# Side-chain swaps in a minibinder against a Pseudomonas DUF551 domain-containing protein

The target is a DUF551 domain-containing protein from Pseudomonas, or possibly one domain of it.

Target sequence: MGWIKTSDRLPRAGAEVQCRLKHFNTKGVLEHRLVKVEEDDCSWRTADDHSEISYDWDVVEWYEETDQDAPNQ

Starting minibinder sequence: NPPPPSEADVRRAVRLLRERRTARYRVPFPSGNWIEAELILDGPVLSIQAVREGGRPSAEERRLVRAHVRELAERILAALEAQ

The predicted pose of the binder on its target:
């Protein structure tokens, strides 16, 4: 398990994952739980209320859990 | 793809942000779809949020508008800092 850069690999559509976001000008970082909507580089929604991610924040990492049962994801 | 933001687009947004702390910017696509973003200047921080859309923008159009508006925002910040 570990953090994956979105530039390296994206989660499958429908996946709910912990994410790190970075502000484009202040470079501030926050974590938020997001859902991947489509298997593209920009289609994310918040897990709690399905809000769009504002354009001033970039999703830069997501946490891939190691599935202790089976790794067939 | 839409062309990059024009210098006129940047100047208009800078003027509105200085005067009113908020500006709207619409990105039209050849499809007839469009997305409108609102920019809000809160101290040194520029926030950018999609607020309206026309048609049913595709995932590709949403990706393109995000890149387009980000370029506008970076040029706005550069213009504000030059003062």
């Amino acid at each position: 398990m570990g953090w994956i850069k979105t530039s390296d690999r994206l989660p499958r559509a429908g996946a709910e994952v912990q994410c790190r976001l970075k502000h484009f000008n202040t470079k501030g970082v926050l974590e938020h739980r997001l859902v991947k909507v489509e298997e593209d580089d920009c289609s994310w929604r918040t897990a709690d209320d399905h809000s769009e991610i504002s354009y001033d924040w970039d999703v830069v990492e997501w946490y891939e859990e190691t599935d202790q049962d089976a790794p067939n994801q | 793809n839409p062309p990059p933001p024009s210098e006129a687009d940047v100047r208009r947004a800078v003027r509105l942000l200085r005067e009113r702390r908020t500006a709207r910017y619409r990105v039209p696509f050849p499809s007839g779809n469009w997305i409108e973003a609102e920019l809000i200047l809160d101290g040194p921080v520029l926030s950018i949020q999609a607020v309206r859309e026309g048609g049913r923008p595709s995932a590709e159009e949403r990706r393109l508008v995000r890149a387009h508006v980000r370029e506008l925002a970076e040029r706005i910040l550069a213009a504000l800092e030059a003062q």

All structures and effects on binding described here are a prediction model's presumably reasonable guesses, and none has been measured.

1. Swapping the binder's Ala37 to Leu and Arg70 to Phe is predicted to be harmful, so the starting design remains the running best. Arg70, on the second helix, lies against target Phe24, hydrogen-bonds to the backbone of target Tyr55 and forms a salt bridge with target Asp58. Phenylalanine can make neither polar link. The binder settles into a different pose, with Phe70 against target Leu30, Thr46, Ile53 and Trp57, while position 37, on the second strand, loses target Tyr55.

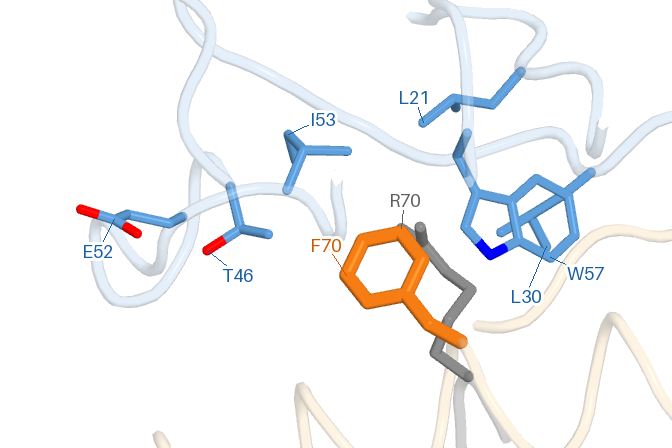
Arg70 to Phe near target Leu30, Thr46, Ile53 and Trp57, with the old binder laid onto the candidate's pose, the old side chain gray, the new one orange and target residues blue. Dashes in these pictures mark polar contacts in a single prediction; the text follows the consensus of the predictions, so the two can differ.

2. Leu46 to Met, Glu74 to Tyr and Leu77 to Phe are together predicted to be harmless, but bring no gain and are not kept. Position 46, on the third strand, and positions 74 and 77, on the second helix, all touch target Phe24 before and after. The backbone of Met46 also hydrogen-bonds to target His23 and Asn25. The space around the target's ring seems to accept several kinds of sizeable side chain.

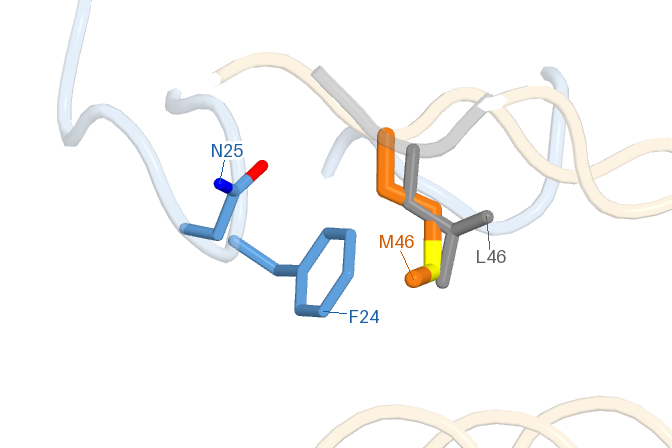
Leu46 to Met beside target Phe24 and Asn25.

3. The candidate with Val65 to Leu and Val69 to Ile ranks worse. Both helix positions still touch target Tyr55, but binder Ala37 loses that contact, and binder Arg66 loses its hydrogen bond to the backbone of target Ser54. Each swap adds one carbon, which may be enough to crowd the tyrosine and disturb its neighbours.

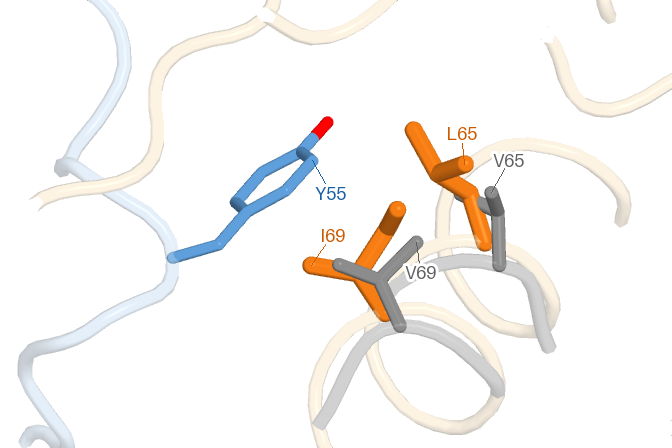
Val65 to Leu and Val69 to Ile around target Tyr55.

4. Changing Leu46 to Tyr and Arg62 to Glu is predicted to impair binding. Arg62, on the second helix, forms a salt bridge with target Glu52, and reversing its charge removes that attraction. Tyr46 gains a backbone hydrogen bond to target His23 but no longer rests on target Phe24, and neither does binder Leu77. A new salt bridge between binder Arg63 and target Asp41 apparently cannot compensate.

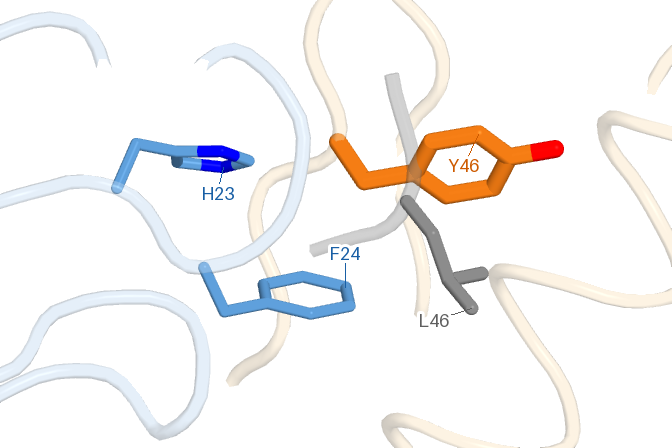
Leu46 to Tyr beside target His23 and Phe24.

5. Ser47 to Asn, Ala50 to Met and Arg70 to Asn are predicted to be very damaging as a set. The candidate cannot be placed reliably on the target, so only the old contacts offer clues. On the third strand, Ser47 grazes target Asp56 and Ala50 sits against target Tyr55, where methionine may be too large. Asparagine at 70 is neutral and probably too short to reach target Asp58.

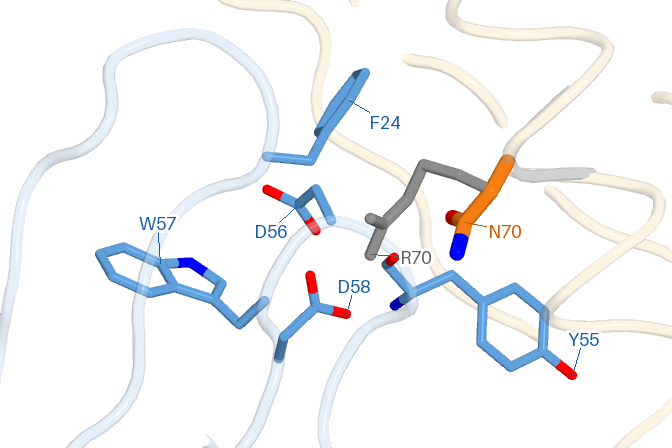
Arg70 to Asn, laid onto the earlier design's pose, near target Phe24, Tyr55 and Asp58.

6. With Ser47 to Gln, Val65 to Ile and Arg66 to Thr, the candidate ranks far worse, and its pose is uncertain. In the running best, Arg66 reaches from the second helix to hydrogen-bond with the backbone of target Ile53, Ser54 and Trp57 while lying against target Tyr55. A short, branched threonine could hardly span that loop. This is a likely cause, although the other swaps may contribute.

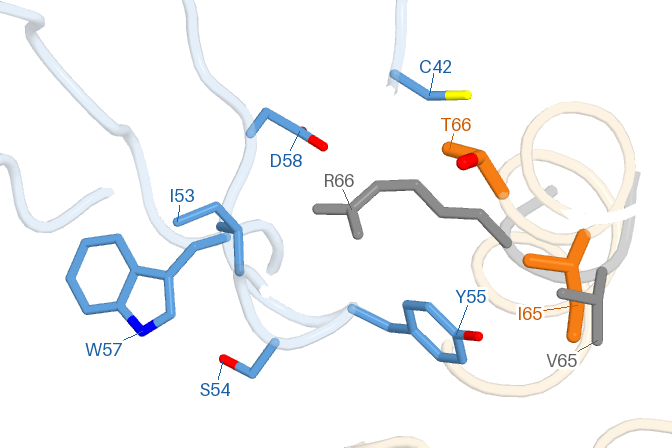
Arg66 to Thr and Val65 to Ile, laid onto the earlier design's pose, near target Ile53, Ser54, Tyr55 and Trp57.

7. Swapping Arg63 to Tyr and Arg70 to Val is predicted to impair binding severely, and no dependable pose emerges. Arg63 normally touches target Cys42 from the second helix. The pair of swaps removes two positive charges facing an acidic surface, and valine has no polar group to offer target Asp58 or the Tyr55 backbone, which plausibly accounts for the drop.

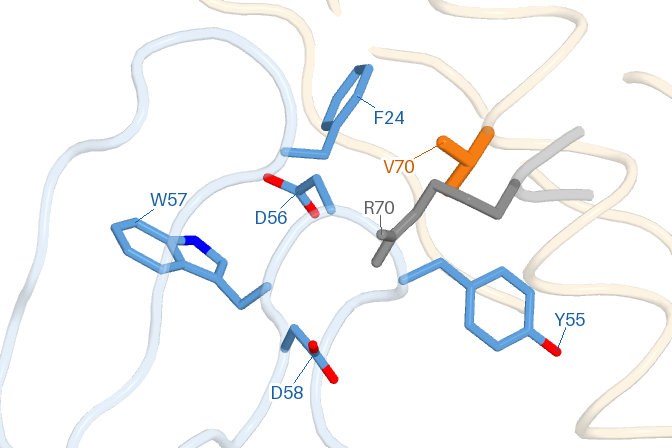
Arg70 to Val near target Phe24, Tyr55 and Asp58.

8. The combination of Ala50 to Ser and Arg70 to Leu is predicted to be harmful. Leu70 keeps the contact with target Phe24 but loses both polar links, suggesting that hydrophobic contact alone is insufficient here. Ser50 gives up alanine's contact with target Tyr55, and the backbone-to-backbone hydrogen bond between binder Ile48 and that tyrosine also disappears.

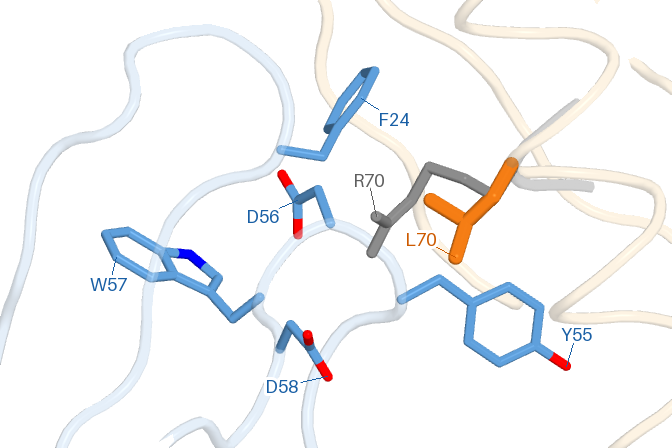
Arg70 to Leu beside target Phe24, Tyr55 and Asp58.

9. Changing Ile48 to Leu and Ala50 to Pro is predicted to improve binding, and this candidate becomes the running best. Like isoleucine, Leu48 touches target Phe24, Tyr55 and Asp56 and hydrogen-bonds through its backbone to the latter two. Pro50 rests on target Tyr55 as alanine does. These unchanged contacts do not explain the gain, though proline's ring may stiffen the third strand or fit the tyrosine more closely.

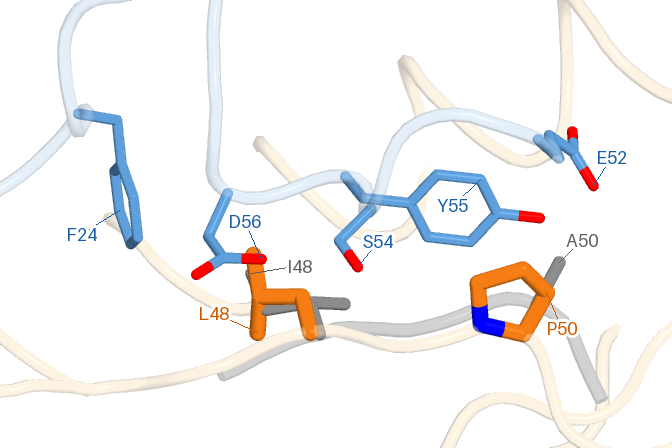
Ile48 to Leu and Ala50 to Pro near target Phe24, Glu52, Tyr55 and Asp56.

10. Leu48 to Ile with Val69 to Ile is predicted to be tolerated, leaving the running best unchanged. Ile48 keeps the backbone hydrogen bonds but packs less against target Asp56, while binder Pro50 picks up target Glu52. Ile69 stays on target Tyr55. Its acceptance here hints that Leu65 is the more troublesome swap in candidate 3, although the surrounding sequences differ.

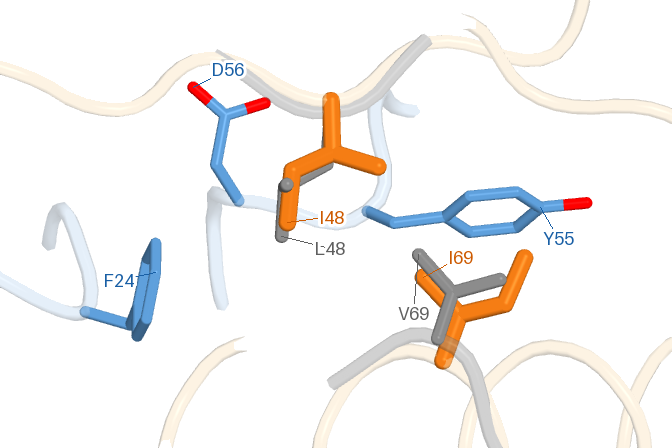
Leu48 to Ile and Val69 to Ile near target Phe24, Tyr55 and Asp56.

11. The candidate carrying Leu48 to Ile, Glu60 to Arg and Glu81 to Gln ranks about the same and is set aside. Ile48 reproduces leucine's contacts, and helix positions 60 and 81 make no lasting contact with the target in either form. Since isoleucine again serves about as well as leucine, Pro50 is the likelier source of the gain in candidate 9.

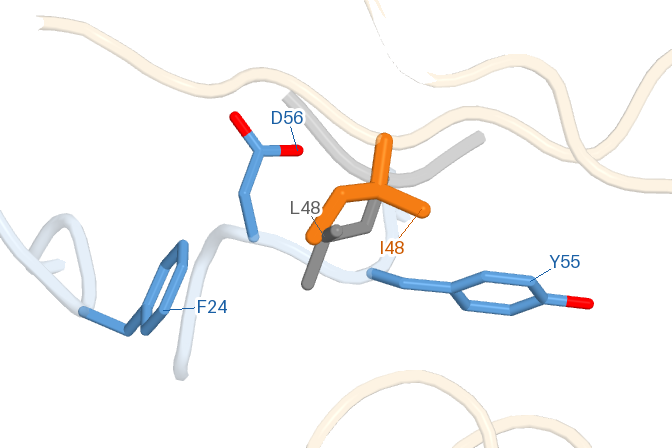
Leu48 to Ile beside target Phe24, Tyr55 and Asp56.

12. Swapping Leu46 to Tyr and Arg70 to Tyr is predicted to be highly damaging, with no trustworthy placement of the binder. Both original residues touch target Phe24, and two bulky rings may not fit around it. Tyrosine can donate a hydrogen bond, but it lacks the positive charge that pairs Arg70 with target Asp58.

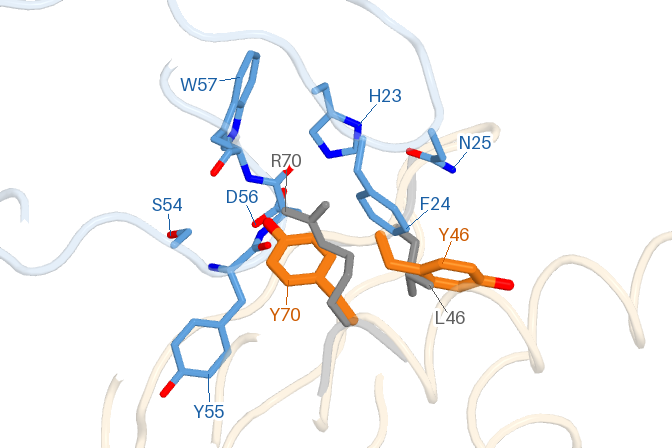
Arg70 to Tyr and Leu46 to Tyr, laid onto the earlier design's pose, near target His23, Phe24 and Tyr55.

13. Val65 to Ala together with Glu74 to Asp is predicted to be advantageous, and both enter the running best. The shorter side chains only brush their target partners, Tyr55 for Ala65 and Phe24 for Asp74, and binder Ala37 also loses the tyrosine. Added contact therefore cannot explain the result. Less bulk at 65 may let the helix settle more comfortably, which would fit candidates 3 and 6, but neither swap is tested alone.

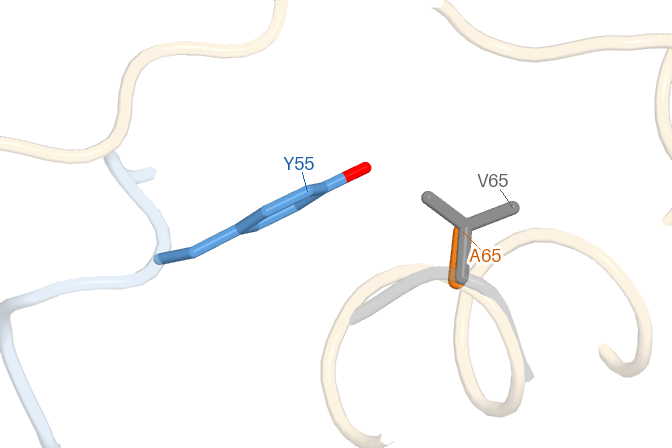
Val65 to Ala beside target Tyr55.

14. With Ile35 to Leu, Leu48 to Met and Arg70 to Gly, the candidate ranks far worse. Position 35, on the second strand, remains at the fringe of target Tyr55, and Met48 preserves leucine's contacts. Gly70, having no side chain, loses the links to target Phe24, Tyr55 and Asp58. That loss is the most probable cause, perhaps compounded by glycine's tendency to loosen a helix.

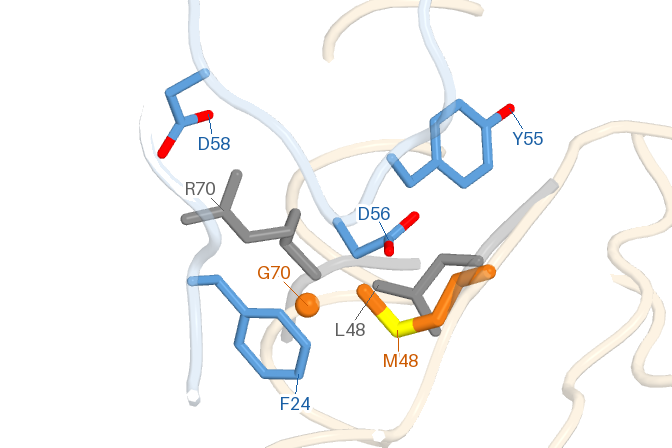
Leu48 to Met and Arg70 to Gly near target Phe24, Tyr55, Asp56 and Asp58.

15. Three swaps on the third strand, Val45 to Leu, Gln49 to Ser and Pro50 to Phe, are predicted to impair binding. Leu45 keeps target Thr26 and adds target His23, while Ser49 loses a faint contact with target Ser54. Proline nestles against target Glu52 and Tyr55, whereas Phe50 only skims the tyrosine. A large ring seems a poor substitute for the compact one.

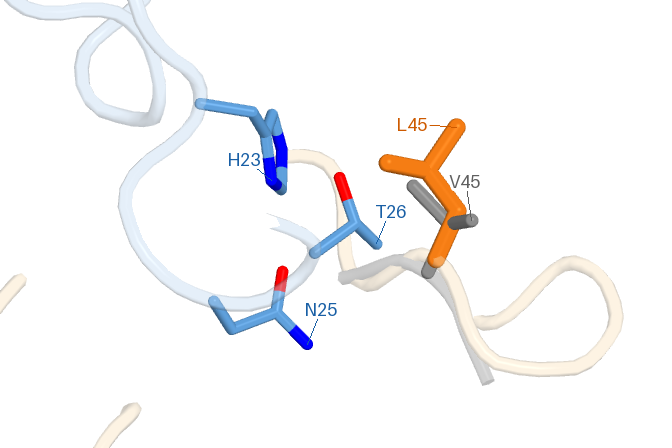
Val45 to Leu near target His23, Asn25 and Thr26.

16. Pairing Val45 to Leu with Arg70 to Glu is predicted to be very harmful, and the binder finds no convincing pose. Glutamate would put a negative charge near target Asp58, turning attraction into repulsion. Because Leu45 is compatible with a defined pose in candidate 15, the charge reversal is the stronger suspect.

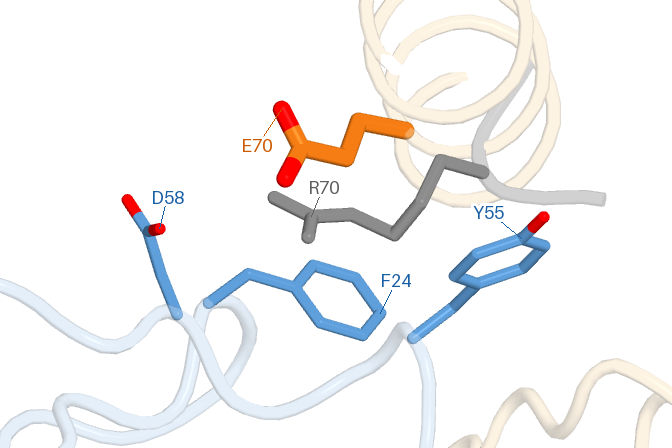
Arg70 to Glu near target Phe24, Tyr55 and Asp58.

17. The candidate with Arg63 to Lys and Arg70 to Lys ranks worse. Lys63 keeps target Cys42 and adds a salt bridge to target Asp41. Lys70 touches target Phe24 and Tyr55 and still pairs with target Asp58, but the hydrogen bond to the tyrosine's backbone is gone, as is one from binder Leu46 to target His23. Charge alone appears insufficient, perhaps because arginine's broad guanidinium group serves several partners more easily than lysine's single amine.

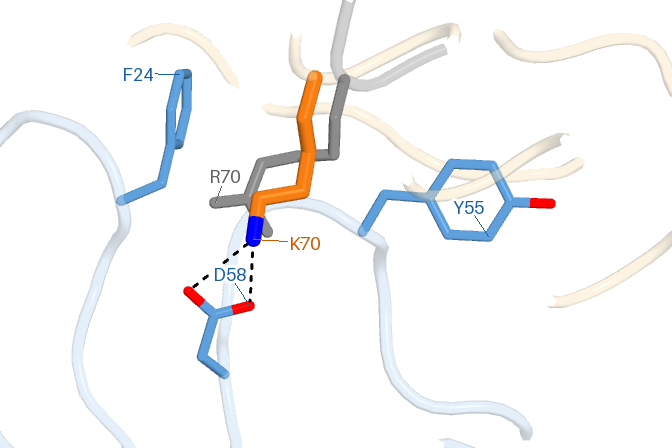
Arg70 to Lys beside target Phe24, Tyr55 and Asp58.

18. Arg18 to Leu, Ala73 to Gly and Asp74 to Glu are jointly predicted to be helpful and are carried forward. Position 18, on the first helix, has no stable target contact before or after. Gly73 largely withdraws from target Phe24, while the longer Glu74 reaches it again. Binder Leu46 gains a backbone hydrogen bond to target Asn25, and binder Arg70 now touches target Asp56. Extra room at 73 may permit a closer fit, though the swaps' effects cannot be separated.

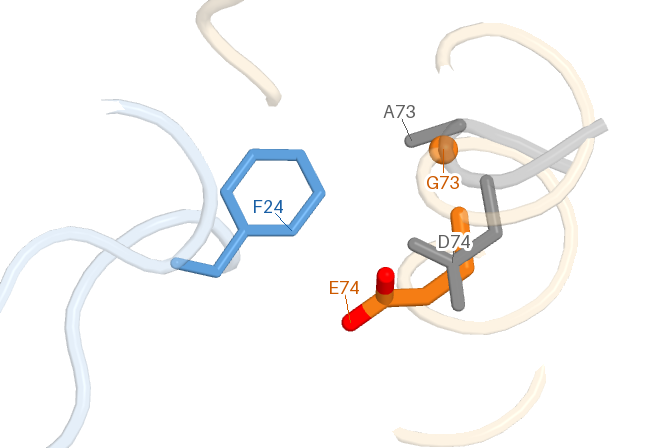
Ala73 to Gly and Asp74 to Glu beside target Phe24.

Candidate 18 is the best design overall, ranking far better than the start, and its interface is predicted with confidence. It carries Leu18, Leu48, Pro50, Ala65 and Gly73, with position 74 back at its original glutamate.

Final sequence: NPPPPSEADVRRAVRLLLERRTARYRVPFPSGNWIEAELILDGPVLSLQPVREGGRPSAEERRLARAHVRELGERILAALEAQ

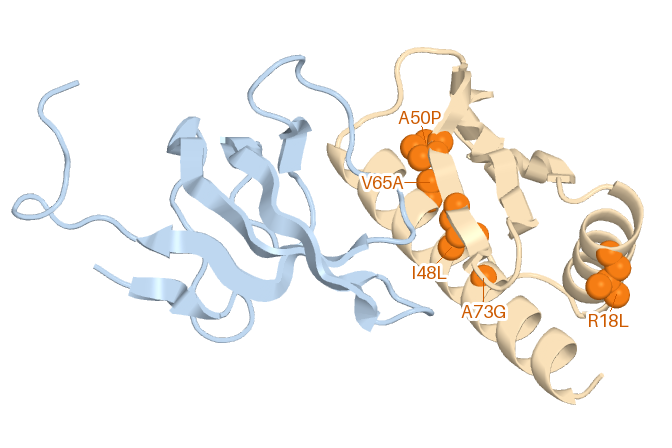
The whole final complex, with the target pale blue, the binder pale orange and side chains that differ from the start as orange spheres.

Against this target, the predictions favor a strand and a helix that together surround target Phe24 and Tyr55. On the binder's strand, they favor leucine or methionine at 46, leucine or isoleucine at 48 and a compact proline at 50, with the backbone at 46 and 48 free to hydrogen-bond to the target's loops. On the helix, Val69 meets target Tyr55, while Glu74 and Leu77 meet target Phe24, and these positions accept some variation. Small residues at 65 and 73 accompany the gains, so more bulk is not automatically better.

The clearest predicted preference is for arginine at binder position 70, where it combines packing, a hydrogen bond to the target's backbone and a salt bridge to target Asp58. Every candidate replacing it ranks worse or far worse, even with lysine, although each carries other swaps too. On thinner evidence, the predictions also favor keeping binder Arg66 against the target's backbone and binder Arg62 opposite target Glu52. They disfavor candidates with acidic residues at 62 or 70, tyrosine at 46, or large side chains at 50 or 65.